# A nanobody against a DNA polymerase beta-like N-terminal domain

A surface that mixes charged and nonpolar side chains poses a double problem: a binder must cover the greasy parts without burying charges that have no partner. Such a surface, formed by short helices and loops, was the site here, on a DNA polymerase beta-like N-terminal domain-containing protein from Zavarzinella.

Target sequence: MTNNDVARQLQHHARKLAEKYGNLYRIRAYRRAAHTILGLDRPVAELHKWELEVLPGIGDHLALAITHYARTGEWKTYEELTSADLAV

Starting nanobody: QVQLQESGGGLVQPGGSLRLSCAASGFTLSRYGMRWYRQAPGEEREFVAFIHSALDITNYADSVKGRFTISRDNGKNTLYLQMNSLKPEDTAVYFCVAARGGYGESWGQGTQVTVSS

The two are predicted to dock like this:
Amino acid sequence: MTNNDVARQLQHHARKLAEKYGNLYRIRAYRRAAHTILGLDRPVAELHKWELEVLPGIGDHLALAITHYARTGEWKTYEELTSADLAV
Amino acid sequence: QVQLQESGGGLVQPGGSLRLSCAASGFTLSRYGMRWYRQAPGEEREFVAFIHSALDITNYADSVKGRFTISRDNGKNTLYLQMNSLKPEDTAVYFCVAARGGYGESWGQGTQVTVSS
């Protein structure tokens, strides 16, 4: 899972929200997060969730979603994640 | 095997200073986000300070901001916590924690800090 793959997934999700007239702040958050991921000098999979959540535009909920995606290749939003998904 | 060993704790008077060390073995400390946590008797562990592995970012709990400084010396593979203006409420066992990718965490055994009175 490359940082480009993660950024593309975030941009794809932002586009889906925009097509459904979703919340503008959530759309912007996904786009900002994609930009932040592309600016990293290391693979996002090497960063702990604690390191992601302090980055511009990411926060706690996106850090969980990105961590899950980087580990598993499965995209789930924070609201879709289960206890089993987060158990490692 | 990843191992962390804290040292530098002890008894100090209010207003005093201590520097805690956390020596890392089995890994390169600079590749990991590092945290200090503390736990007072009968209380839950409390976040103290964080230093990012990839960016020039540090964070502190409000209760220690301006008094404590997290840093590292990559040449010695060692994490530090400089504690100034110590207060009795800083009394706790202090733990260093290495944050690996995803949710991986390695904890040290802790070092006791006691601020008299």
């Amino acid at each position: 899972m490359t940082n480009n793959d993660v950024a593309r997934q975030l941009q794809h999700h932002a586009r889906k929200l925009a097509e459904k007239y979703g919340n503008l702040y959530r759309i912007r958050a996904y786009r900002r997060a994609a930009h932040t991921i592309l600016g990293l000098d290391r693979p996002v999979a090497e960063l702990h969730k604690w390191e992601l959540e302090v980055l511009p535009g990411i926060g706690d909920h996106l850090a969980l979603a990105i961590t899950h995606y980087a580990r598993t290749g499965e995209w789930k939003t924070y609201e879709e994640l289960t206890s089993a998904d987060l158990a490692v | 095997q990843v191992q962390l060993q804290e040292s530098g704790g002890g008894l100090v008077q209010p207003g005093g200073s201590l520097r805690l060390s956390c020596a890392a073995s089995g890994f390169t400390l600079s590749r990991y986000g590092m945290r200090w946590y503390r736990q007072a008797p009968g209380e839950e562990r409390e976040f103290v300070a964080f230093i990012h592995s990839a960016l020039d970012i540090t964070n502190y709990a409000d209760s220690v901001k301006g008094r404590f400084t997290i840093s590292r010396d990559n040449g010695k593979n060692t994490l530090y916590l400089q504690m100034n203006s110590l207060k009795p409420e800083d009394t706790a066992v202090y733990f260093c924690v290495a944050a690996r990718g995803g949710y991986g965490e390695s904890w040290g055994q802790g070092t006791q800090v006691t601020v008299s009175s």

All structures and binding outcomes below came from computational prediction, not from experiment. Residues are numbered sequentially along each chain, not by an antibody scheme. Each mutant was built from and compared with the reference, meaning the best design up to that point. The first reference was the starting nanobody, which had no reliably modelled binding pose.

## The three CDR loops

The first mutant changed G to D at position 102, in CDR3, and was predicted to diminish binding. It gave no reliable pose either, so no contact could account for the cost of the added charge.

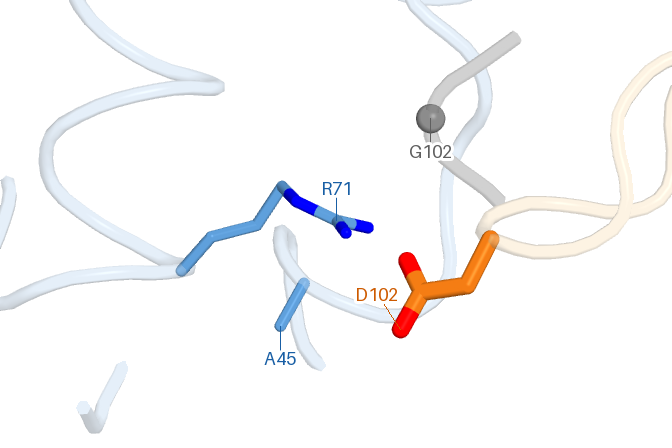
G to D at position 102 near target A45 and R71, with the old binder laid onto the new pose; in close-ups the old side chain is gray, the new one orange and target residues blue. Each close-up shows one of several predicted models, with close polar atoms joined by dashes; the text goes by what most predictions agree on, which may be fewer bonds.

L to I at position 55 in CDR2, together with E to Y at position 105 in CDR3, was computed to be unfavorable. The placement stayed uncertain, leaving the loss unexplained.

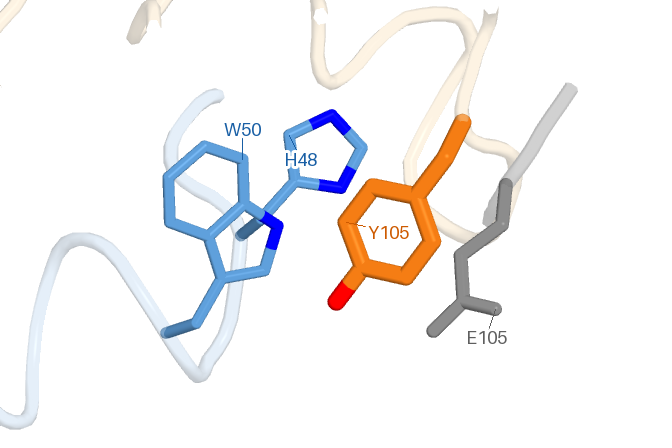
E to Y at position 105, with target H48 and W50.

Combining Y to V at position 32 in CDR1 with A to L at position 54 in CDR2 left predicted binding essentially unchanged. The nanobody still had no settled position on the target.

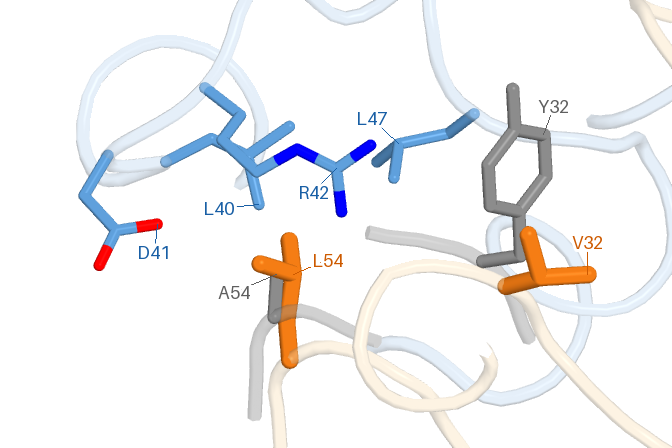
A to L at position 54 and Y to V at position 32, with target L40, D41, R42 and L47.

For A to P at position 54 with G to A at position 101 in CDR3, the predicted effect was negative. Both mutations restrict the backbone, but there was no dependable pose to show whether that mattered.

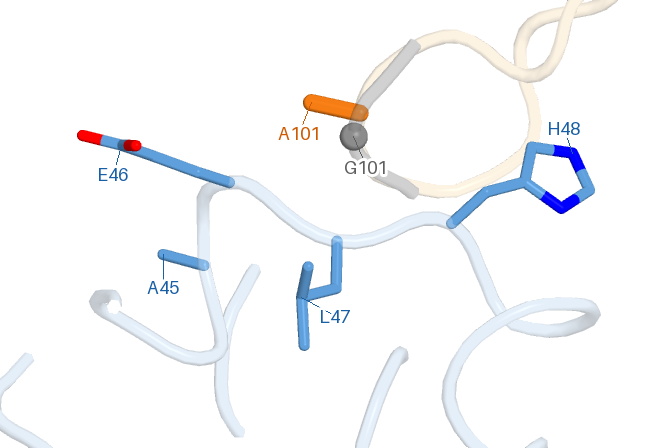
G to A at position 101, with target A45, E46, L47 and H48.

A to H at position 54 with G to Q at position 102 was computed to be about neutral. These polar side chains did not settle the pose, and the starting sequence remained the reference.

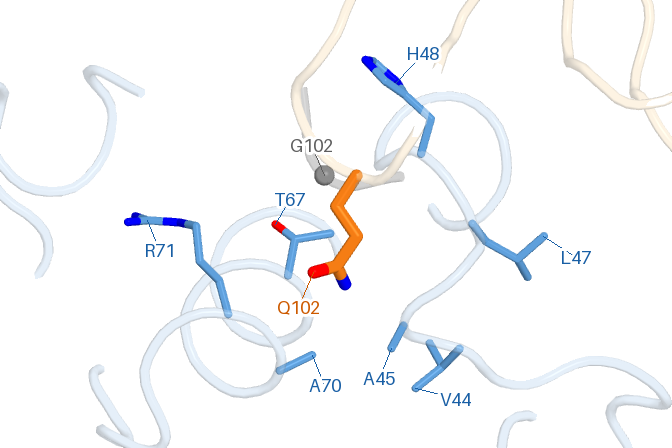
G to Q at position 102, with target residues including A45, L47, T67 and R71.

G to L at position 101 was predicted to boost binding greatly. A defined pose emerged, in which the leucine lay against target A45, E46, L47 and T67 and formed a backbone-to-backbone hydrogen bond with E46. Glycine has no side chain to offer this largely nonpolar patch, so the leucine probably supplied an anchor. This mutant became the reference.

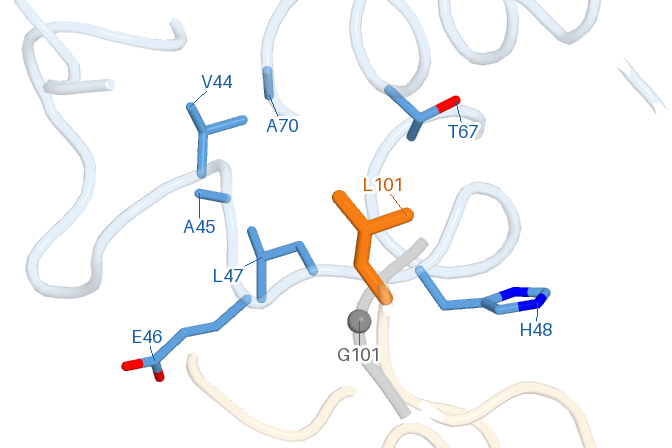
G to L at position 101, with target residues including A45, E46, L47 and T67.

## Around target R42 and E46

R to H at position 31 in CDR1, paired with F to W at position 50 in CDR2, was predicted to impair binding severely. In the reference, binder R31 formed a salt bridge with target E46 and a backbone hydrogen bond to target R42, despite their like charges. Binder F50 rested on target W50, E51 and V54. The mutant had no reliable pose, which could reflect the lost charge, crowding by the larger ring, or both.

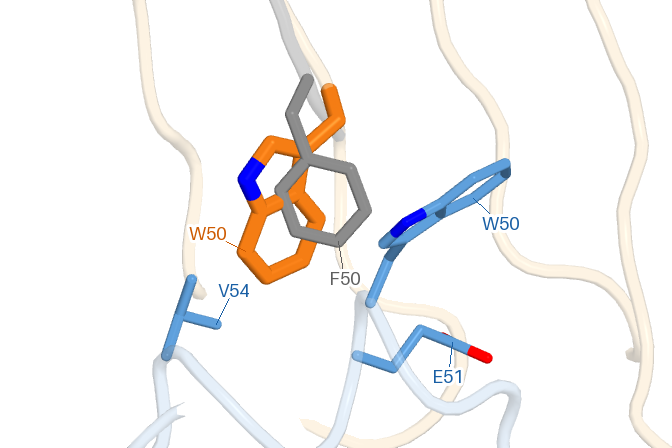
F to W at position 50, with target W50, E51 and V54.

R to A at position 31 with R to K at position 100 in CDR3 was computed to be highly unfavorable. Both arginines had formed salt bridges with target E46, and the pose became uncertain without them. A lysine's charge at position 100 was not enough in this combination, although that mutation was never tested alone.

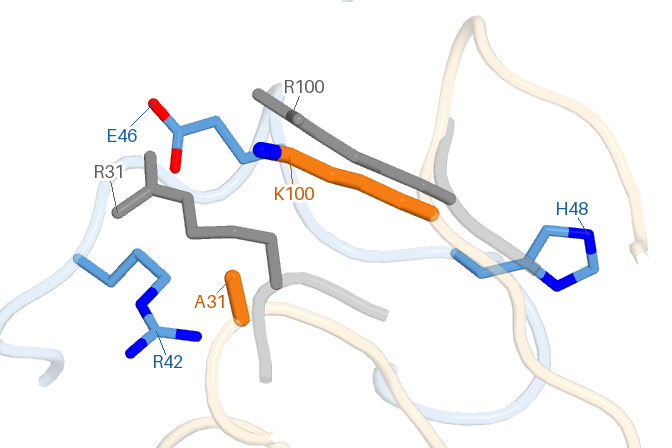
R to K at position 100 and R to A at position 31, with target R42, E46 and H48.

A to F at position 54 and I to F at position 57, both in CDR2, were together predicted to improve binding. Binder A54 had touched only target R42, whereas the phenylalanine also reached L47; position 57 stayed against target V54. Binder R31 now packed against R42, R31 and S53 lost their hydrogen bonds to it, and R100 no longer sat near its like charge. Wider nonpolar coverage may have helped, though neither mutation was isolated. Both entered the reference.

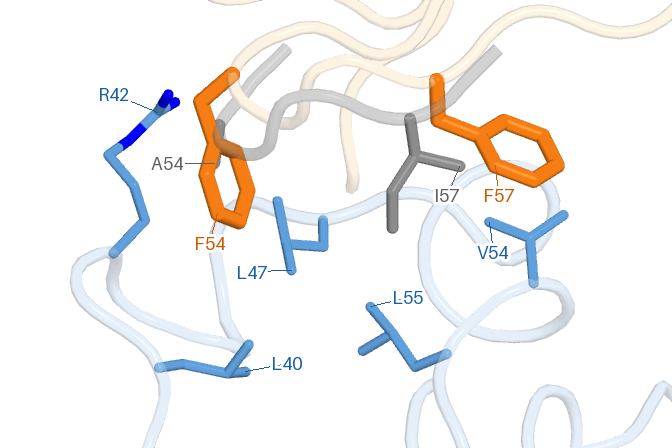
A to F at position 54 and I to F at position 57, with target R42, L47, V54 and L55.

Y to A at position 32 had a negative predicted effect. Both side chains only grazed target E51, yet binder R100 lost its packing and salt bridge with E46, and binder R31 no longer packed against R42. The tyrosine may therefore have worked indirectly, holding neighboring side chains in place.

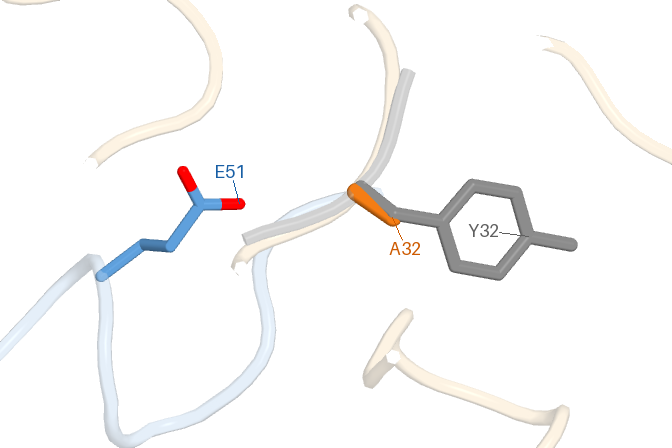
Y to A at position 32, with target E51.

## Around target E51

S to M at position 53 in CDR2 was predicted to diminish binding sharply. The serine had hydrogen-bonded to target E51 through both side chain and backbone. Methionine kept the backbone bond and packed against target R42 and L47, while binder F54 reached target L40, but binder G33 and H52 each lost a hydrogen bond to E51. The extra packing apparently could not pay for depriving a carboxylate of its polar partners.

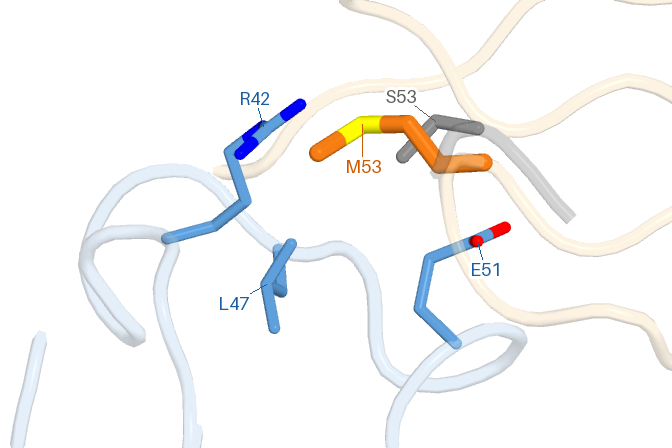
S to M at position 53, with target R42, L47 and E51.

The mutant with G to A at position 33 in CDR1 and L to F at position 55 was computed to be very unfavorable. Position 33 traded its backbone hydrogen bond to target E51 for simple packing, suggesting little room for a methyl group. Binder F55 made fuller contact with target L55 than the leucine had, but binder R31 lost its packing on target R42, as did binder E105 on target H48. Either mutation could have contributed.

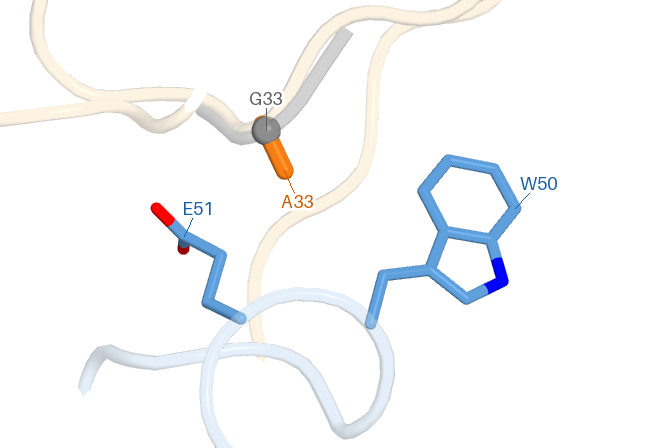
G to A at position 33, with target W50 and E51.

## Around target H48 and W50

A to G at position 99 with G to L at position 104, both in CDR3, was predicted to impair binding. Binder A99 had sat against target H48 and W50, which glycine scarcely reached, and the new leucine only brushed target H48 and V88. Binder R100 lost its salt bridge and L101 its backbone bond to target E46, suggesting that the loop had shifted.

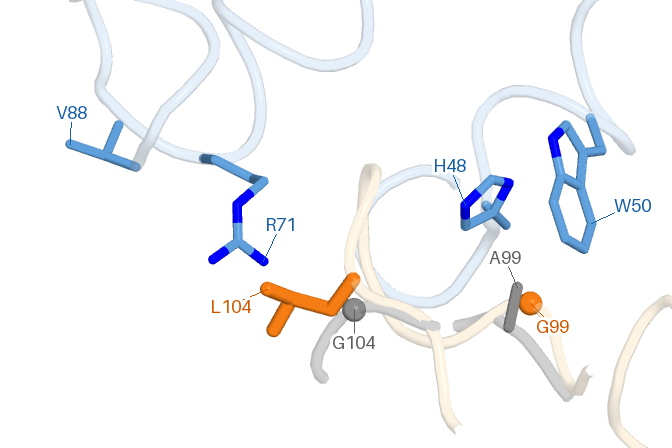
A to G at position 99 and G to L at position 104, with target H48, W50, R71 and V88.

For A to Y at position 99 with R to H at position 100, the predicted effect was strongly negative. No trustworthy pose remained. Tyrosine may have been too large for the space beside target H48 and W50, while the shorter, mostly neutral histidine was a poor replacement for the arginine paired with E46.

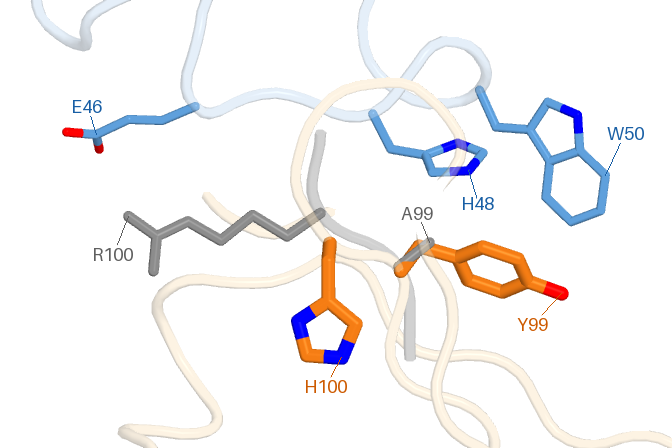
A to Y at position 99 and R to H at position 100, with target E46, H48 and W50.

R to Y at positions 31 and 35, both in CDR1, was predicted to diminish binding greatly. Binder R31 had paired with target E46, while R35 had lain against target W50 and formed a salt bridge with E53. The pose became uncertain, plausibly because tyrosine could replace neither charge.

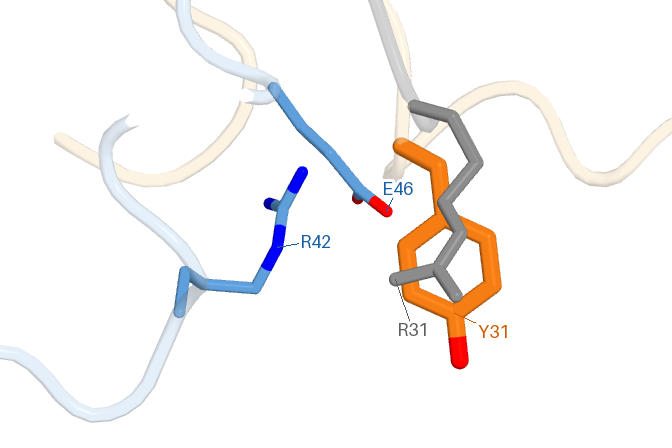
R to Y at position 31, with target R42 and E46.

## The rim and core of the site

L to I at position 29 in CDR1, with F back to I at position 57, was computed to be favorable. Position 29 had no stable target contact in either form, and position 57 remained against target V54, so the contacts did not explain the gain. Both mutations were carried into the reference.

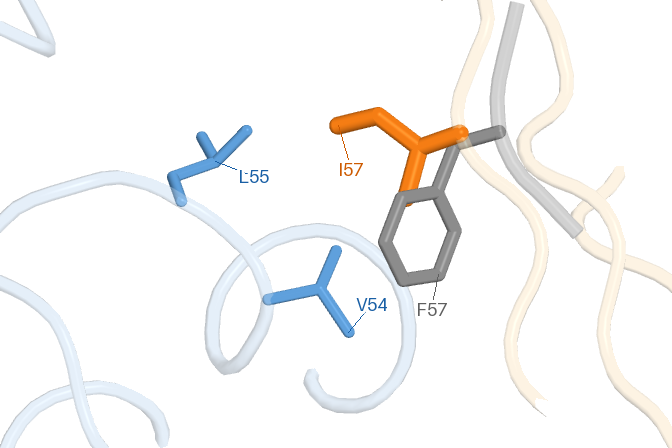
F to I at position 57, with target V54 and L55.

A to G at position 99, this time alone, was predicted to impair binding. Contact with target H48 and W50 again faded. Binder G102 gained backbone hydrogen bonds to target L47 and K49, and binder Y103 to H48, but R100 lost its salt bridge to E46, and L101 lost its backbone bond to E46 and its packing on A45. The alanine's methyl group probably helped keep CDR3 in register.

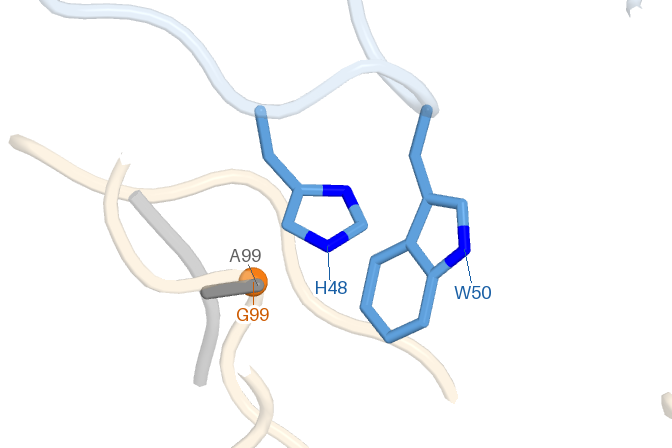
A to G at position 99, with target H48 and W50.

Y to A at position 32 combined with G to L at position 104 had a large negative predicted effect. Both positions remained at the fringe, near target E51 and H48 respectively. Binder E105 gained a hydrogen bond to H48, but R100 lost its salt bridge and L101 its packing on target A45 and E46. The damage again appeared indirect.

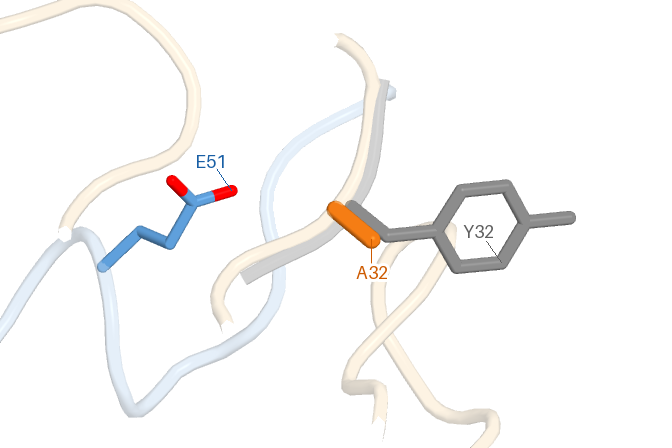
Y to A at position 32, with target E51.

R to H at position 31 with F to Y at position 54 was computed to be strongly unfavorable. The histidine made no salt bridge with target E46 and hardly reached R42. The tyrosine hydrogen-bonded to target D41 and stayed on R42, but left L47. New contacts from binder Y37, G102 and Y103 came with the loss of G33's bond to E51, R100's salt bridge and L101's packing on A45. Weaker pairing with E46 was a plausible cause, but the two mutations were not separated.

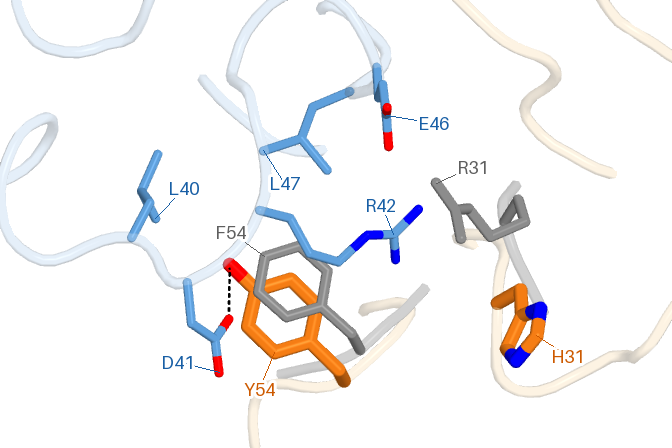
F to Y at position 54 and R to H at position 31, with target D41, R42, E46 and L47.

## The interface as a whole

The best design carried L to I at position 29, A to F at position 54 and G to L at position 101. It was predicted to bind far better than the start, with moderate confidence in the modelled interface.

Final nanobody: QVQLQESGGGLVQPGGSLRLSCAASGFTISRYGMRWYRQAPGEEREFVAFIHSFLDITNYADSVKGRFTISRDNGKNTLYLQMNSLKPEDTAVYFCVAARLGYGESWGQGTQVTVSS

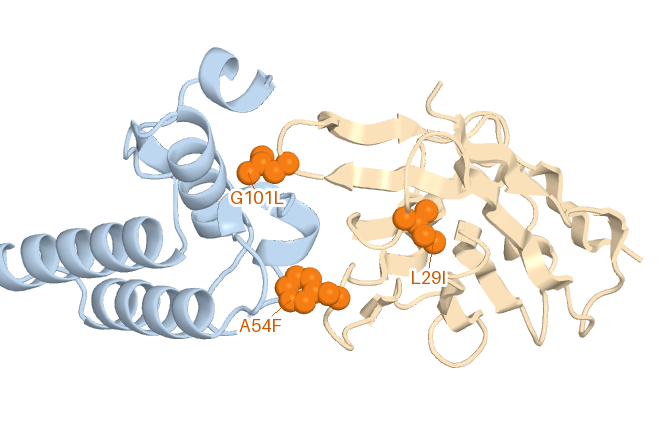
The whole final complex, with the target pale blue, the binder pale orange and side chains that differ from the start as orange spheres.

The predictions favored a leucine at binder position 101, against target A45, E46, L47 and T67; this was the only gain traced to a single mutation. They also favored arginines at 31 and 100 facing target E46, and at 35 facing E53, although these were only replaced in paired mutations. Target E51 was best served by hydrogen bonds from binder G33, H52 and a small, polar S53.

Nonpolar contacts completed the preferred interface: binder F54 on target R42 and L47, I57 on target V54, F50 and V97 on target W50, and a compact A99 against target H48 and W50. Binder Y32 was worth keeping despite its minimal direct contact.

The predictions argued against removing those arginines, adding bulk beside target E51, or shrinking positions 32 and 99. New contacts elsewhere did not make up for a disturbed network around target E46 or E51.